The starting design, a 63-residue minibinder, lay against the autoproteolytic subunit of translesion error-prone DNA polymerase V from Pantoea, with an extended N-terminal loop along the target's strands and two helices beside it.

Target sequence: MSASFTLQLAADEPQDLALPLFLERVPAGFPSPAQDYVESELNLHQYCVKHPAATFFLRASGNSMTSAGMRDGDLLVIDRAVTPEHGDTIVATADGEFIVRQLQLRPRLALRSLTPPHQAIYINPDELDIFGVVTHFIHSTRSK

Starting binder: GDMRVEPILPPSEENLRFMRRELENRARLLAENGGRMSPERLRRKLQAFRAMMRLFLAMERAR

Here is the predicted structure of the unmutated complex.
Amino acid sequence: MSASFTLQLAADEPQDLALPLFLERVPAGFPSPAQDYVESELNLHQYCVKHPAATFFLRASGNSMTSAGMRDGDLLVIDRAVTPEHGDTIVATADGEFIVRQLQLRPRLALRSLTPPHQAIYINPDELDIFGVVTHFIHSTRSK
Amino acid sequence: GDMRVEPILPPSEENLRFMRRELENRARLLAENGGRMSPERLRRKLQAFRAMMRLFLAMERAR
Repeated sequence: MSASFTLQLAADEPQDLALPLFLERVPAGFPSPAQDYVESELNLHQYCVKHPAATFFLRASGNSMTSAGMRDGDLLVIDRAVTPEHGDTIVATADGEFIVRQLQLRPRLALRSLTPPHQAIYINPDELDIFGVVTHFIHSTRSK
Repeated sequence: GDMRVEPILPPSEENLRFMRRELENRARLLAENGGRMSPERLRRKLQAFRAMMRLFLAMERAR
């Protein structure tokens, strides 16, 4: 079974909503006040957002990234301050639209879908227009 | 078809200011460099600008 932990949903306006984060199977370490390992708080916004002014929340539509685990309707966290690297999931412009693809820098610059047949768009560096790097996605297990 | 993205509402004012500045910068660079671009490169840059403008306007409308 996968490791488990308690997640907290961040509130849209206040940054003060936090719930304790419990880490299962954390090794018992040196005895310490309970607050050192039981009452850690998780603010989901703080967890996902490193550069607030450069971070956007966009909804995914379509299924071209399923091998990466992303599905239609997922919430994407996009950070425009992150320098894209090989293998990153990115939002880029194609034909006047934003699309989600994996950035391939080697052996050739390409934007690769991650659903069979894993089609690649080979592109010159001066033609690449990346909106930002997808740093997190959230898949809801319920449709509403 | 390719996975697309759409804005989550409502956007922050900080996101809107950042987008406006980015669009202004892109418009300036296109005005300065557009005459030295091939027609195909210019077309792609204009398409990217329009995509970003579309996203910005959708975010503003949702505010």

The binder's loop made backbone hydrogen bonds with the target's Phe57, Arg59 and Ser61. Its helices covered the target's Phe56, Phe98 and Phe131, with salt bridges around the rim. All structures and binding outcomes here were computed, and none was measured. Each mutant was compared with its parent, the best design up to that point.

Our calculations indicated that glutamine in place of Arg41, together with isoleucine in place of Met52, was neutral toward complex formation. On the second helix, the salt bridge to the target's Asp126 became a hydrogen bond, while the branched isoleucine rested on the target's Phe98 instead of Phe131. Both positions kept a chemically suitable partner, and the starting design remained the parent.

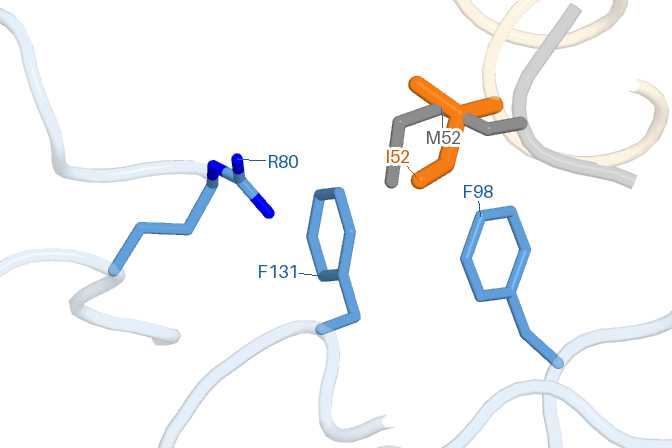
Isoleucine (orange) in place of Met52 (gray), with the target's Arg80, Phe98 and Phe131 (blue). Throughout, dashed lines are the polar contacts of just the one model drawn; only those that persist from model to model count as bonds in the text.

With arginine in place of Glu6, predicted affinity was about the same. This loop residue still lay against the target's Arg59 and kept its backbone hydrogen bond there, despite bringing two positive charges together. The main chain, which the replacement preserved, may have mattered more than charge in this pose.

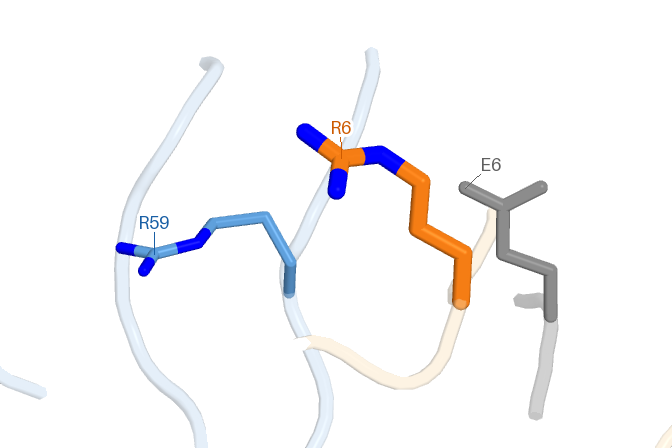
Arginine in place of Glu6, with the target's Arg59.

The binder was next modified with phenylalanine in place of Arg41, and its computed affinity held steady. The ring leaned on the target's Asp126 but could not form a salt bridge. As with glutamine, losing that ion pair seemed to cost little.

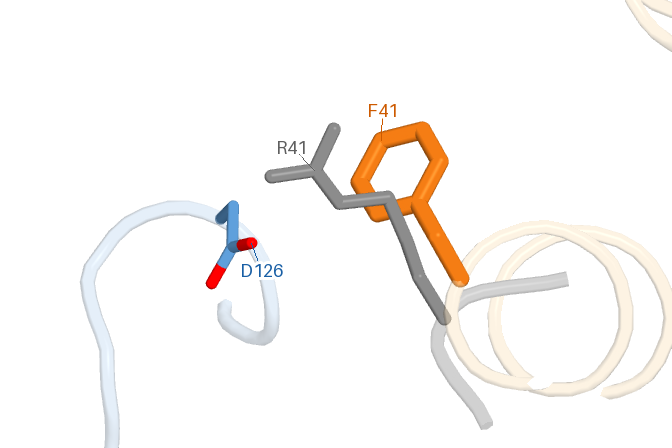
Phenylalanine in place of Arg41, with the target's Asp126.

Grafting methionine in place of Gln47 onto the parent left its modelled grip essentially unchanged. Both side chains reached from the second helix to the target's loop at Asp95 and Gly96. The amide had made no hydrogen bond there, so a nonpolar chain of similar length could plausibly do the same job.

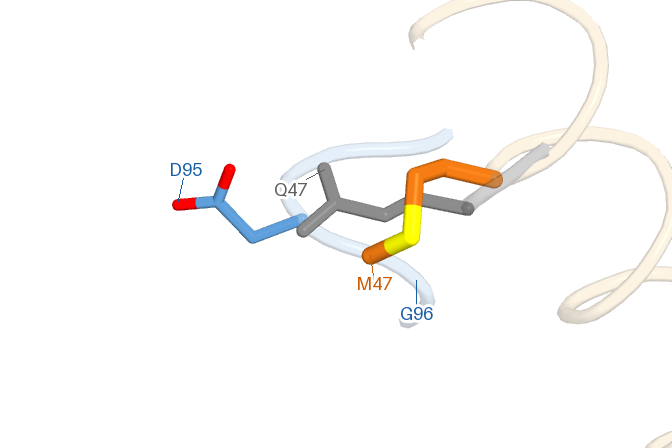
Methionine in place of Gln47, with the target's Asp95 and Gly96.

Applied to this binder, tyrosine in place of Ile8 and glutamine in place of Met52 were predicted to be neutral. In the loop, tyrosine kept the backbone bond to the target's Phe57 and the packing against its Phe57, Leu58, Arg59 and Leu75. Glutamine gave up the target's Phe131 and only grazed Arg80 and Phe98, while the binder's Phe18 lost its packing. The contacts did not explain why these losses were tolerated.

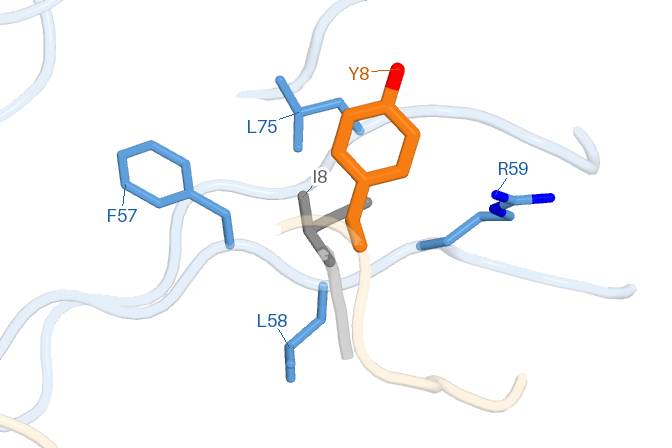
Tyrosine in place of Ile8, with the old binder overlaid on the new pose and the target's Phe57, Leu58, Arg59 and Leu75.

The calculations indicated that glutamine in place of Met3, combined with tyrosine in place of Glu6, disfavored complex formation. Neither new residue could be placed reliably. Met3 had nestled among the target's Ala60, Met65, Met70 and Val100, surroundings that might suit an amide poorly, but either replacement could have been responsible. Both were dropped.

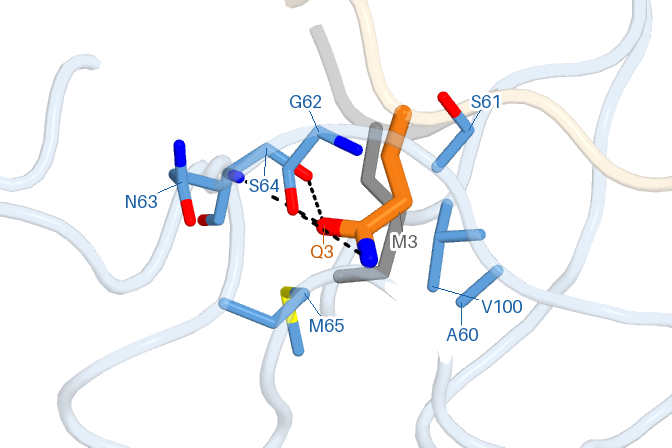
Glutamine in place of Met3, with the target's Ala60 through Met65 and Val100.

With alanine in place of Glu14, predicted affinity was higher. Glutamate had touched the target's Ala53 from the first helix, whereas alanine made no persistent contact, and the binder's Leu55 now reached the target's Leu58. Removing an unpaired charge from the interface may have helped, as may alanine's preference for helices. This mutant became the parent.

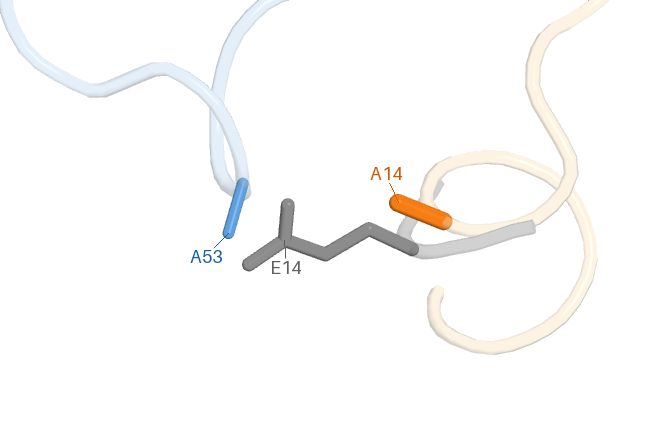
Alanine in place of Glu14, with the target's Ala53.

Histidine in place of Phe18 and aspartate in place of Glu22 then modified the first helix, and computed affinity rose. Histidine preserved the ring packing on the target's Phe56 and Arg80, reached Ala54 and added a hydrogen bond to Arg80 that phenylalanine could not make. The shorter aspartate kept the salt bridge to that same arginine. Nearby, the binder's Asn15 gained hydrogen bonds to the backbone of the target's Pro52 and Ala53. A polar ring seemed well suited to this half-aromatic, half-charged patch, although the replacements were not tested separately. Both were carried forward.

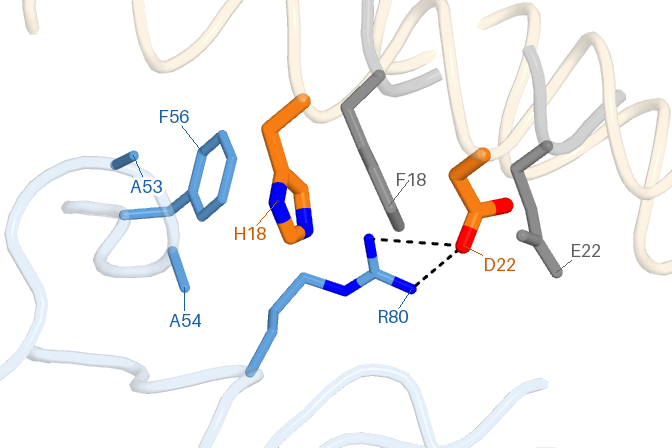
Histidine in place of Phe18 and aspartate in place of Glu22, with the target's Ala53, Ala54, Phe56 and Arg80.

Introducing valine in place of Leu9 left the modelled grip much as it was. The smaller side chain still met the target's Phe57, so this loop position apparently did not need leucine's extra reach. The parent was retained.

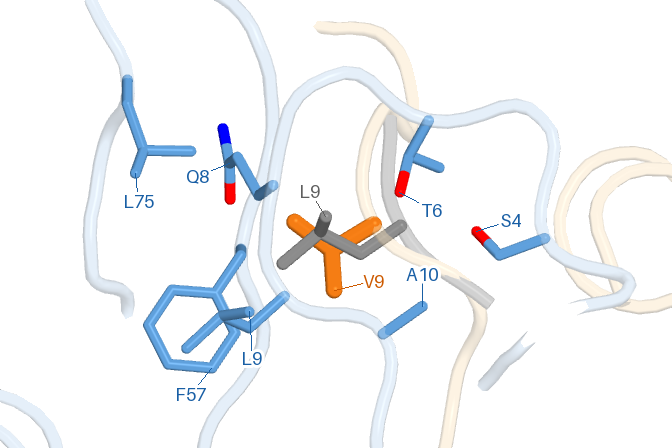
Valine in place of Leu9, with the target's Phe57, Leu75 and N-terminal residues including Gln8 and Leu9.

Applied together, glutamine in place of Asn15 and lysine in place of Arg44 were predicted to benefit binding. On the first helix, glutamine packed against the target's Ala53 and Phe56 and kept the hydrogen bond to the Thr55 backbone, losing those to Pro52 and Ala53. On the second, lysine preserved the salt bridge to the target's Glu127.

The pose also shifted, and the binder's loop settled into a different register. Its Asp2 now hydrogen-bonded to the target's Ser61 and Ser64 and lay against Met65. Its Met3 moved into the hydrophobic pocket formed by the target's Leu58, Ile78, Val91 and Phe98, and its Arg4 took over from Glu6 in pairing with the backbone of the target's Arg59. This rearrangement may have supplied the gain, which could not be assigned to either replacement alone. The double mutant became the parent.

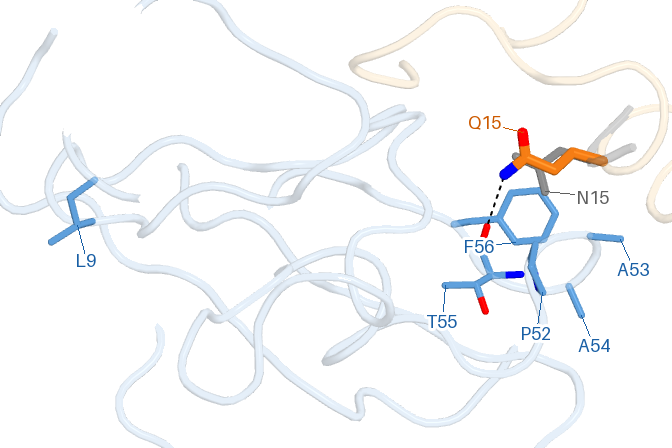
Glutamine in place of Asn15, with the target's Leu9 and Pro52 through Phe56.

Our calculations indicated that arginine in place of Glu6, with alanine in place of Leu46, strongly disfavored complex formation. Glu6 had now only brushed the target's Leu58, but arginine paired with the backbone of the target's Arg59, close to its like charge. The binder's Met3 returned toward its earlier site, and its Asp2 lost hold of the target's Ser61, Ser64 and Met65. Position 46 in the second helix had no lasting target contact with either side chain, though an effect on the binder's fold remained possible.

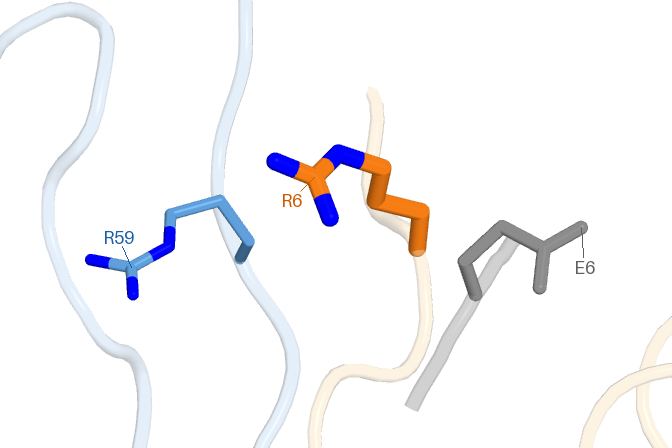
Arginine in place of Glu6, with the old binder overlaid on the new pose and the target's Arg59.

With isoleucine in place of Met3, predicted affinity stayed about level. Isoleucine remained against the target's Leu58, Val91 and Phe98, exchanging Ile78 for Val100. The pocket appeared to accept another aliphatic side chain of similar volume, and the parent kept its methionine.

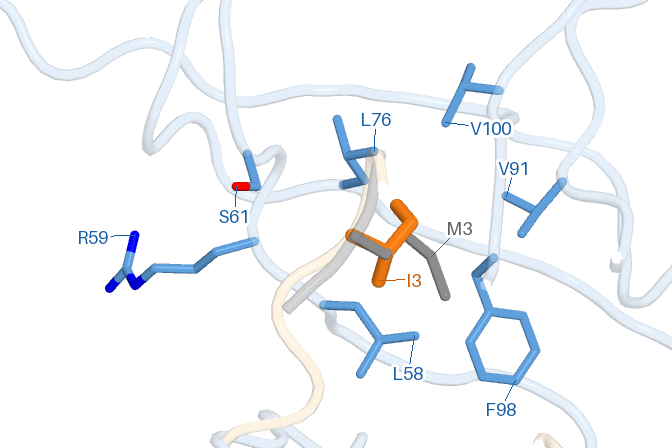
Isoleucine in place of Met3, with target residues including Leu58, Val91, Phe98 and Val100.

When the binder was modified with tryptophan in place of Met3, its computed affinity fell sharply. The pose shifted, and the indole left the pocket to spread over the target's Ala60 through Ser64 and Met70 through Asp72. It took the hydrogen bonds to the target's Ser61 and Ser64 that the binder's Asp2 had made. The ring was probably too bulky for the pocket, and its broad new contacts did not compensate.

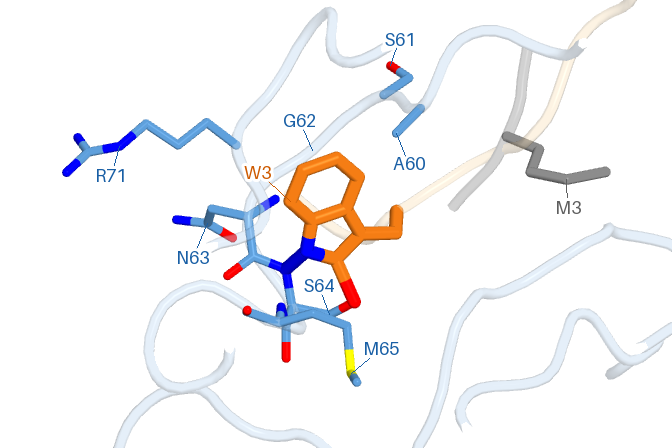
Tryptophan in place of Met3, with the old binder overlaid on the new pose and the target's Ala60 through Met65 and Arg71.

Grafting threonine in place of Ile8 onto the parent loosened its modelled grip. Isoleucine had packed against the target's Arg59 and Leu75, whereas threonine left both for the target's Gln8. Farther along the loop, the binder's Asp2 lost contact with the target's Met65 and Val100. Since tyrosine had been tolerated in the earlier pose, nonpolar bulk here probably helped hold the loop down.

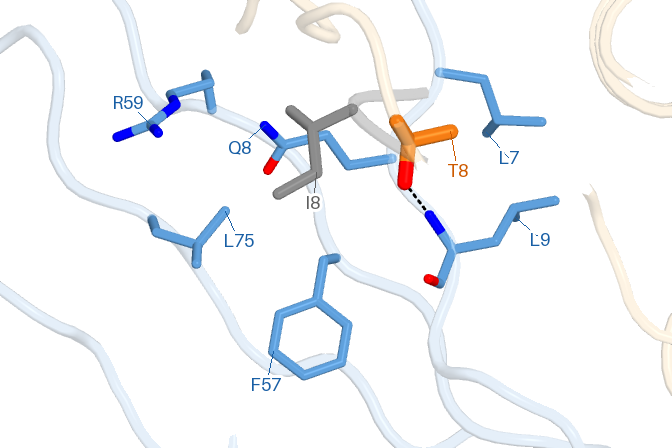
Threonine in place of Ile8, with target residues including Gln8, Phe57, Arg59 and Leu75.

Applied to the parent, arginine in place of Glu6 and tyrosine in place of Met53 were predicted to be highly detrimental. The pose shifted, arginine again paired with the target's Arg59, and the binder's Asp2 and Met3 moved back toward their old arrangement. Neither methionine nor tyrosine at position 53, in the second helix, steadily engaged the target, so suspicion fell on the arginine.

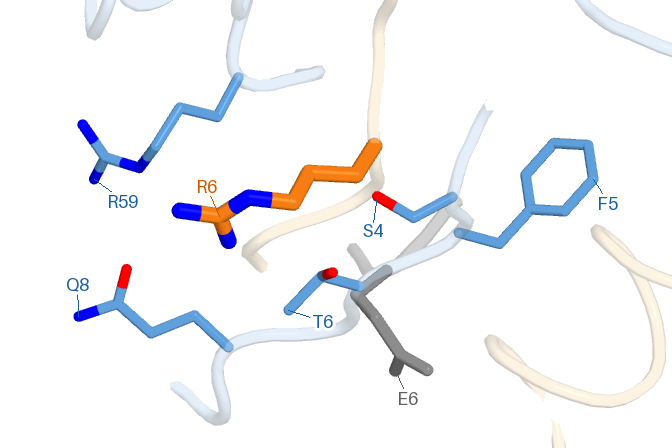
Arginine in place of Glu6, with the old binder overlaid on the new pose and the target's Ser4, Phe5, Thr6, Gln8 and Arg59.

The calculations indicated that valine in place of Leu9, with leucine in place of Met19, was neutral toward complex formation. Position 9 no longer made a lasting contact with either side chain. On the first helix, leucine kept the target's Phe56 but lost Phe131, suggesting that partial coverage of this aromatic patch sufficed. Neither replacement was kept.

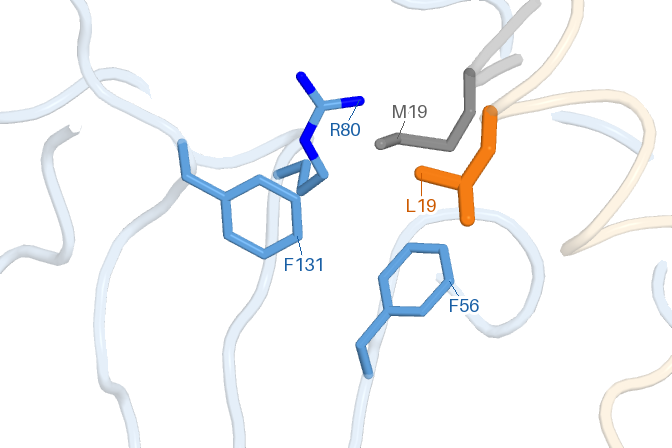
Leucine in place of Met19, with the target's Phe56, Arg80 and Phe131.

With arginine in place of Glu6 on its own, predicted affinity was far lower. The pose shifted, arginine paired with the backbone of the target's Arg59 beside its positive charge, and the binder's Asp2 again lost the target's Ser61, Ser64 and Met65. This replacement was therefore enough to account for the drops in both double mutants containing it. It had been harmless in the starting design, where position 6 already paired with the target's Arg59, so the cost probably came from upsetting the newer register more than from repulsion alone.

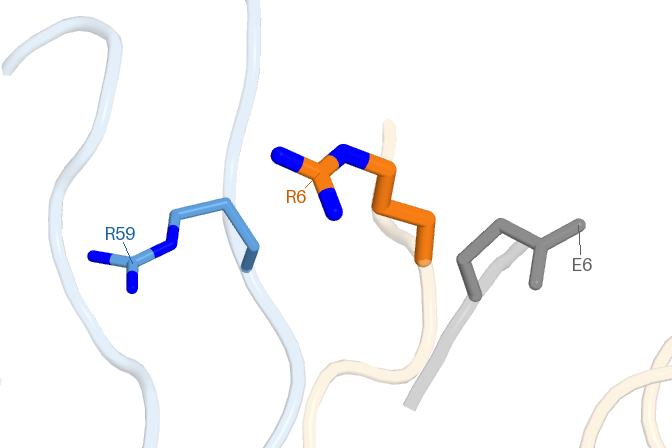
Arginine in place of Glu6, with the old binder overlaid on the new pose and the target's Arg59.

The loop was then modified with leucine in place of Arg4, and computed affinity fell. Arginine had packed on the target's Arg59, hydrogen-bonded to its backbone and formed a salt bridge with the target's Asp72. Leucine merely skimmed the target's Arg59 and Ser61, and the binder's Met3 lost touch with the target's Ile78 and Val91. The long, charged side chain likely helped seat its neighbor in the pocket.

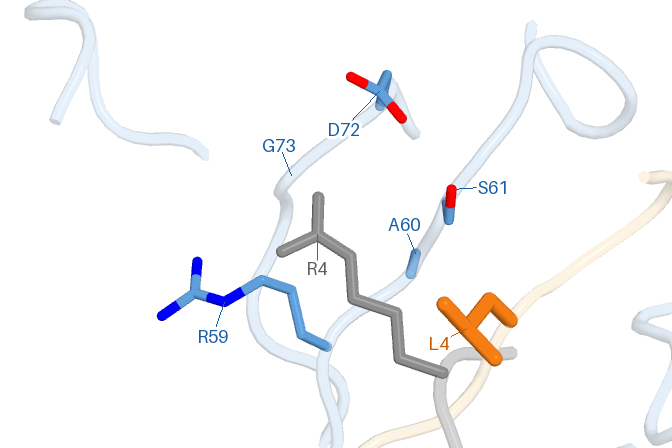
Leucine in place of Arg4, with the target's Arg59, Ala60, Ser61, Asp72 and Gly73.

Grafting tryptophan in place of Met52 onto the parent left its modelled grip about the same. The indole kept the target's Phe98 and Phe131, reached Arg80 and hydrogen-bonded to Asp129. Meanwhile, the pose shifted and the binder's Asp2 lost its contacts with the target's Ser61, Ser64 and Met65. Gains on the helix may have offset losses in the loop, and the parent was retained.

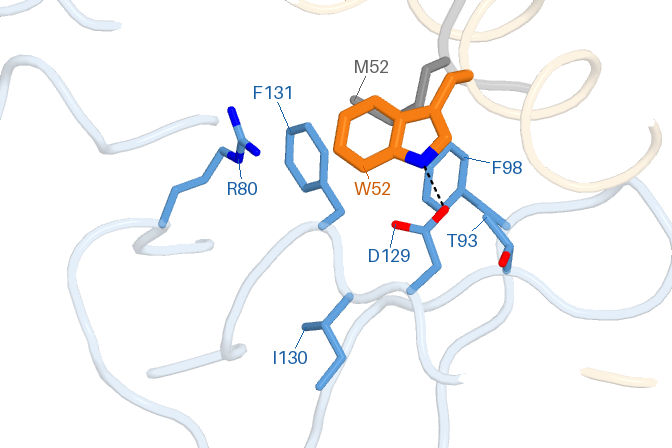
Tryptophan in place of Met52, with the target's Arg80, Thr93, Phe98, Asp129, Ile130 and Phe131.

The best design thus carried alanine in place of Glu14, glutamine in place of Asn15, histidine in place of Phe18, aspartate in place of Glu22 and lysine in place of Arg44. It was predicted to bind far better than the starting design, with a confidently modelled interface.

Final binder: GDMRVEPILPPSEAQLRHMRRDLENRARLLAENGGRMSPERLRKKLQAFRAMMRLFLAMERAR

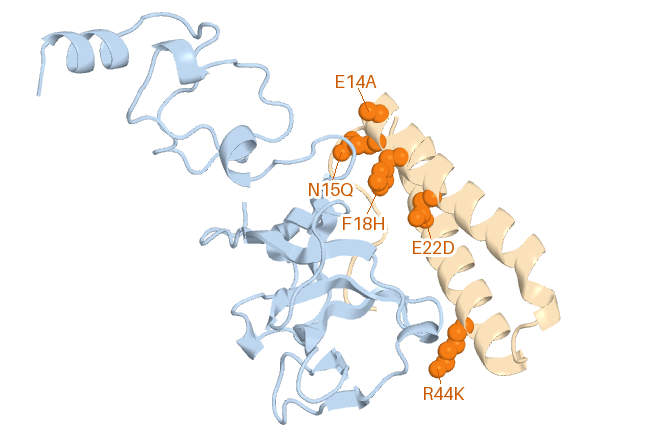
The whole final complex, with the target in pale blue, the binder in pale orange and side chains that differ from the start as orange spheres.

Against this target, the predictions favored a loop anchored by Asp2 at the target's Ser61, Ser64 and Arg101, methionine or isoleucine at position 3 in the pocket around the target's Leu58, Val91 and Phe98, Arg4 paired with the target's Asp72, and nonpolar bulk at position 8 against the target's Leu75. On the first helix, they favored alanine at 14, glutamine at 15 against the target's Thr55 backbone, and histidine at 18 with aspartate at 22 around the target's Arg80. The binder's Met19, Ala51, Met52, Leu55 and Met59 covered the target's Phe56, Phe98 and Phe131, while its Arg26 and Lys44 met the target's Asp129 and Glu127. Binder positions 9, 19, 41, 47 and 52 tolerated the replacements tried. With the loop in its final register, the predictions argued against tryptophan at 3, leucine at 4, arginine at 6 and threonine at 8.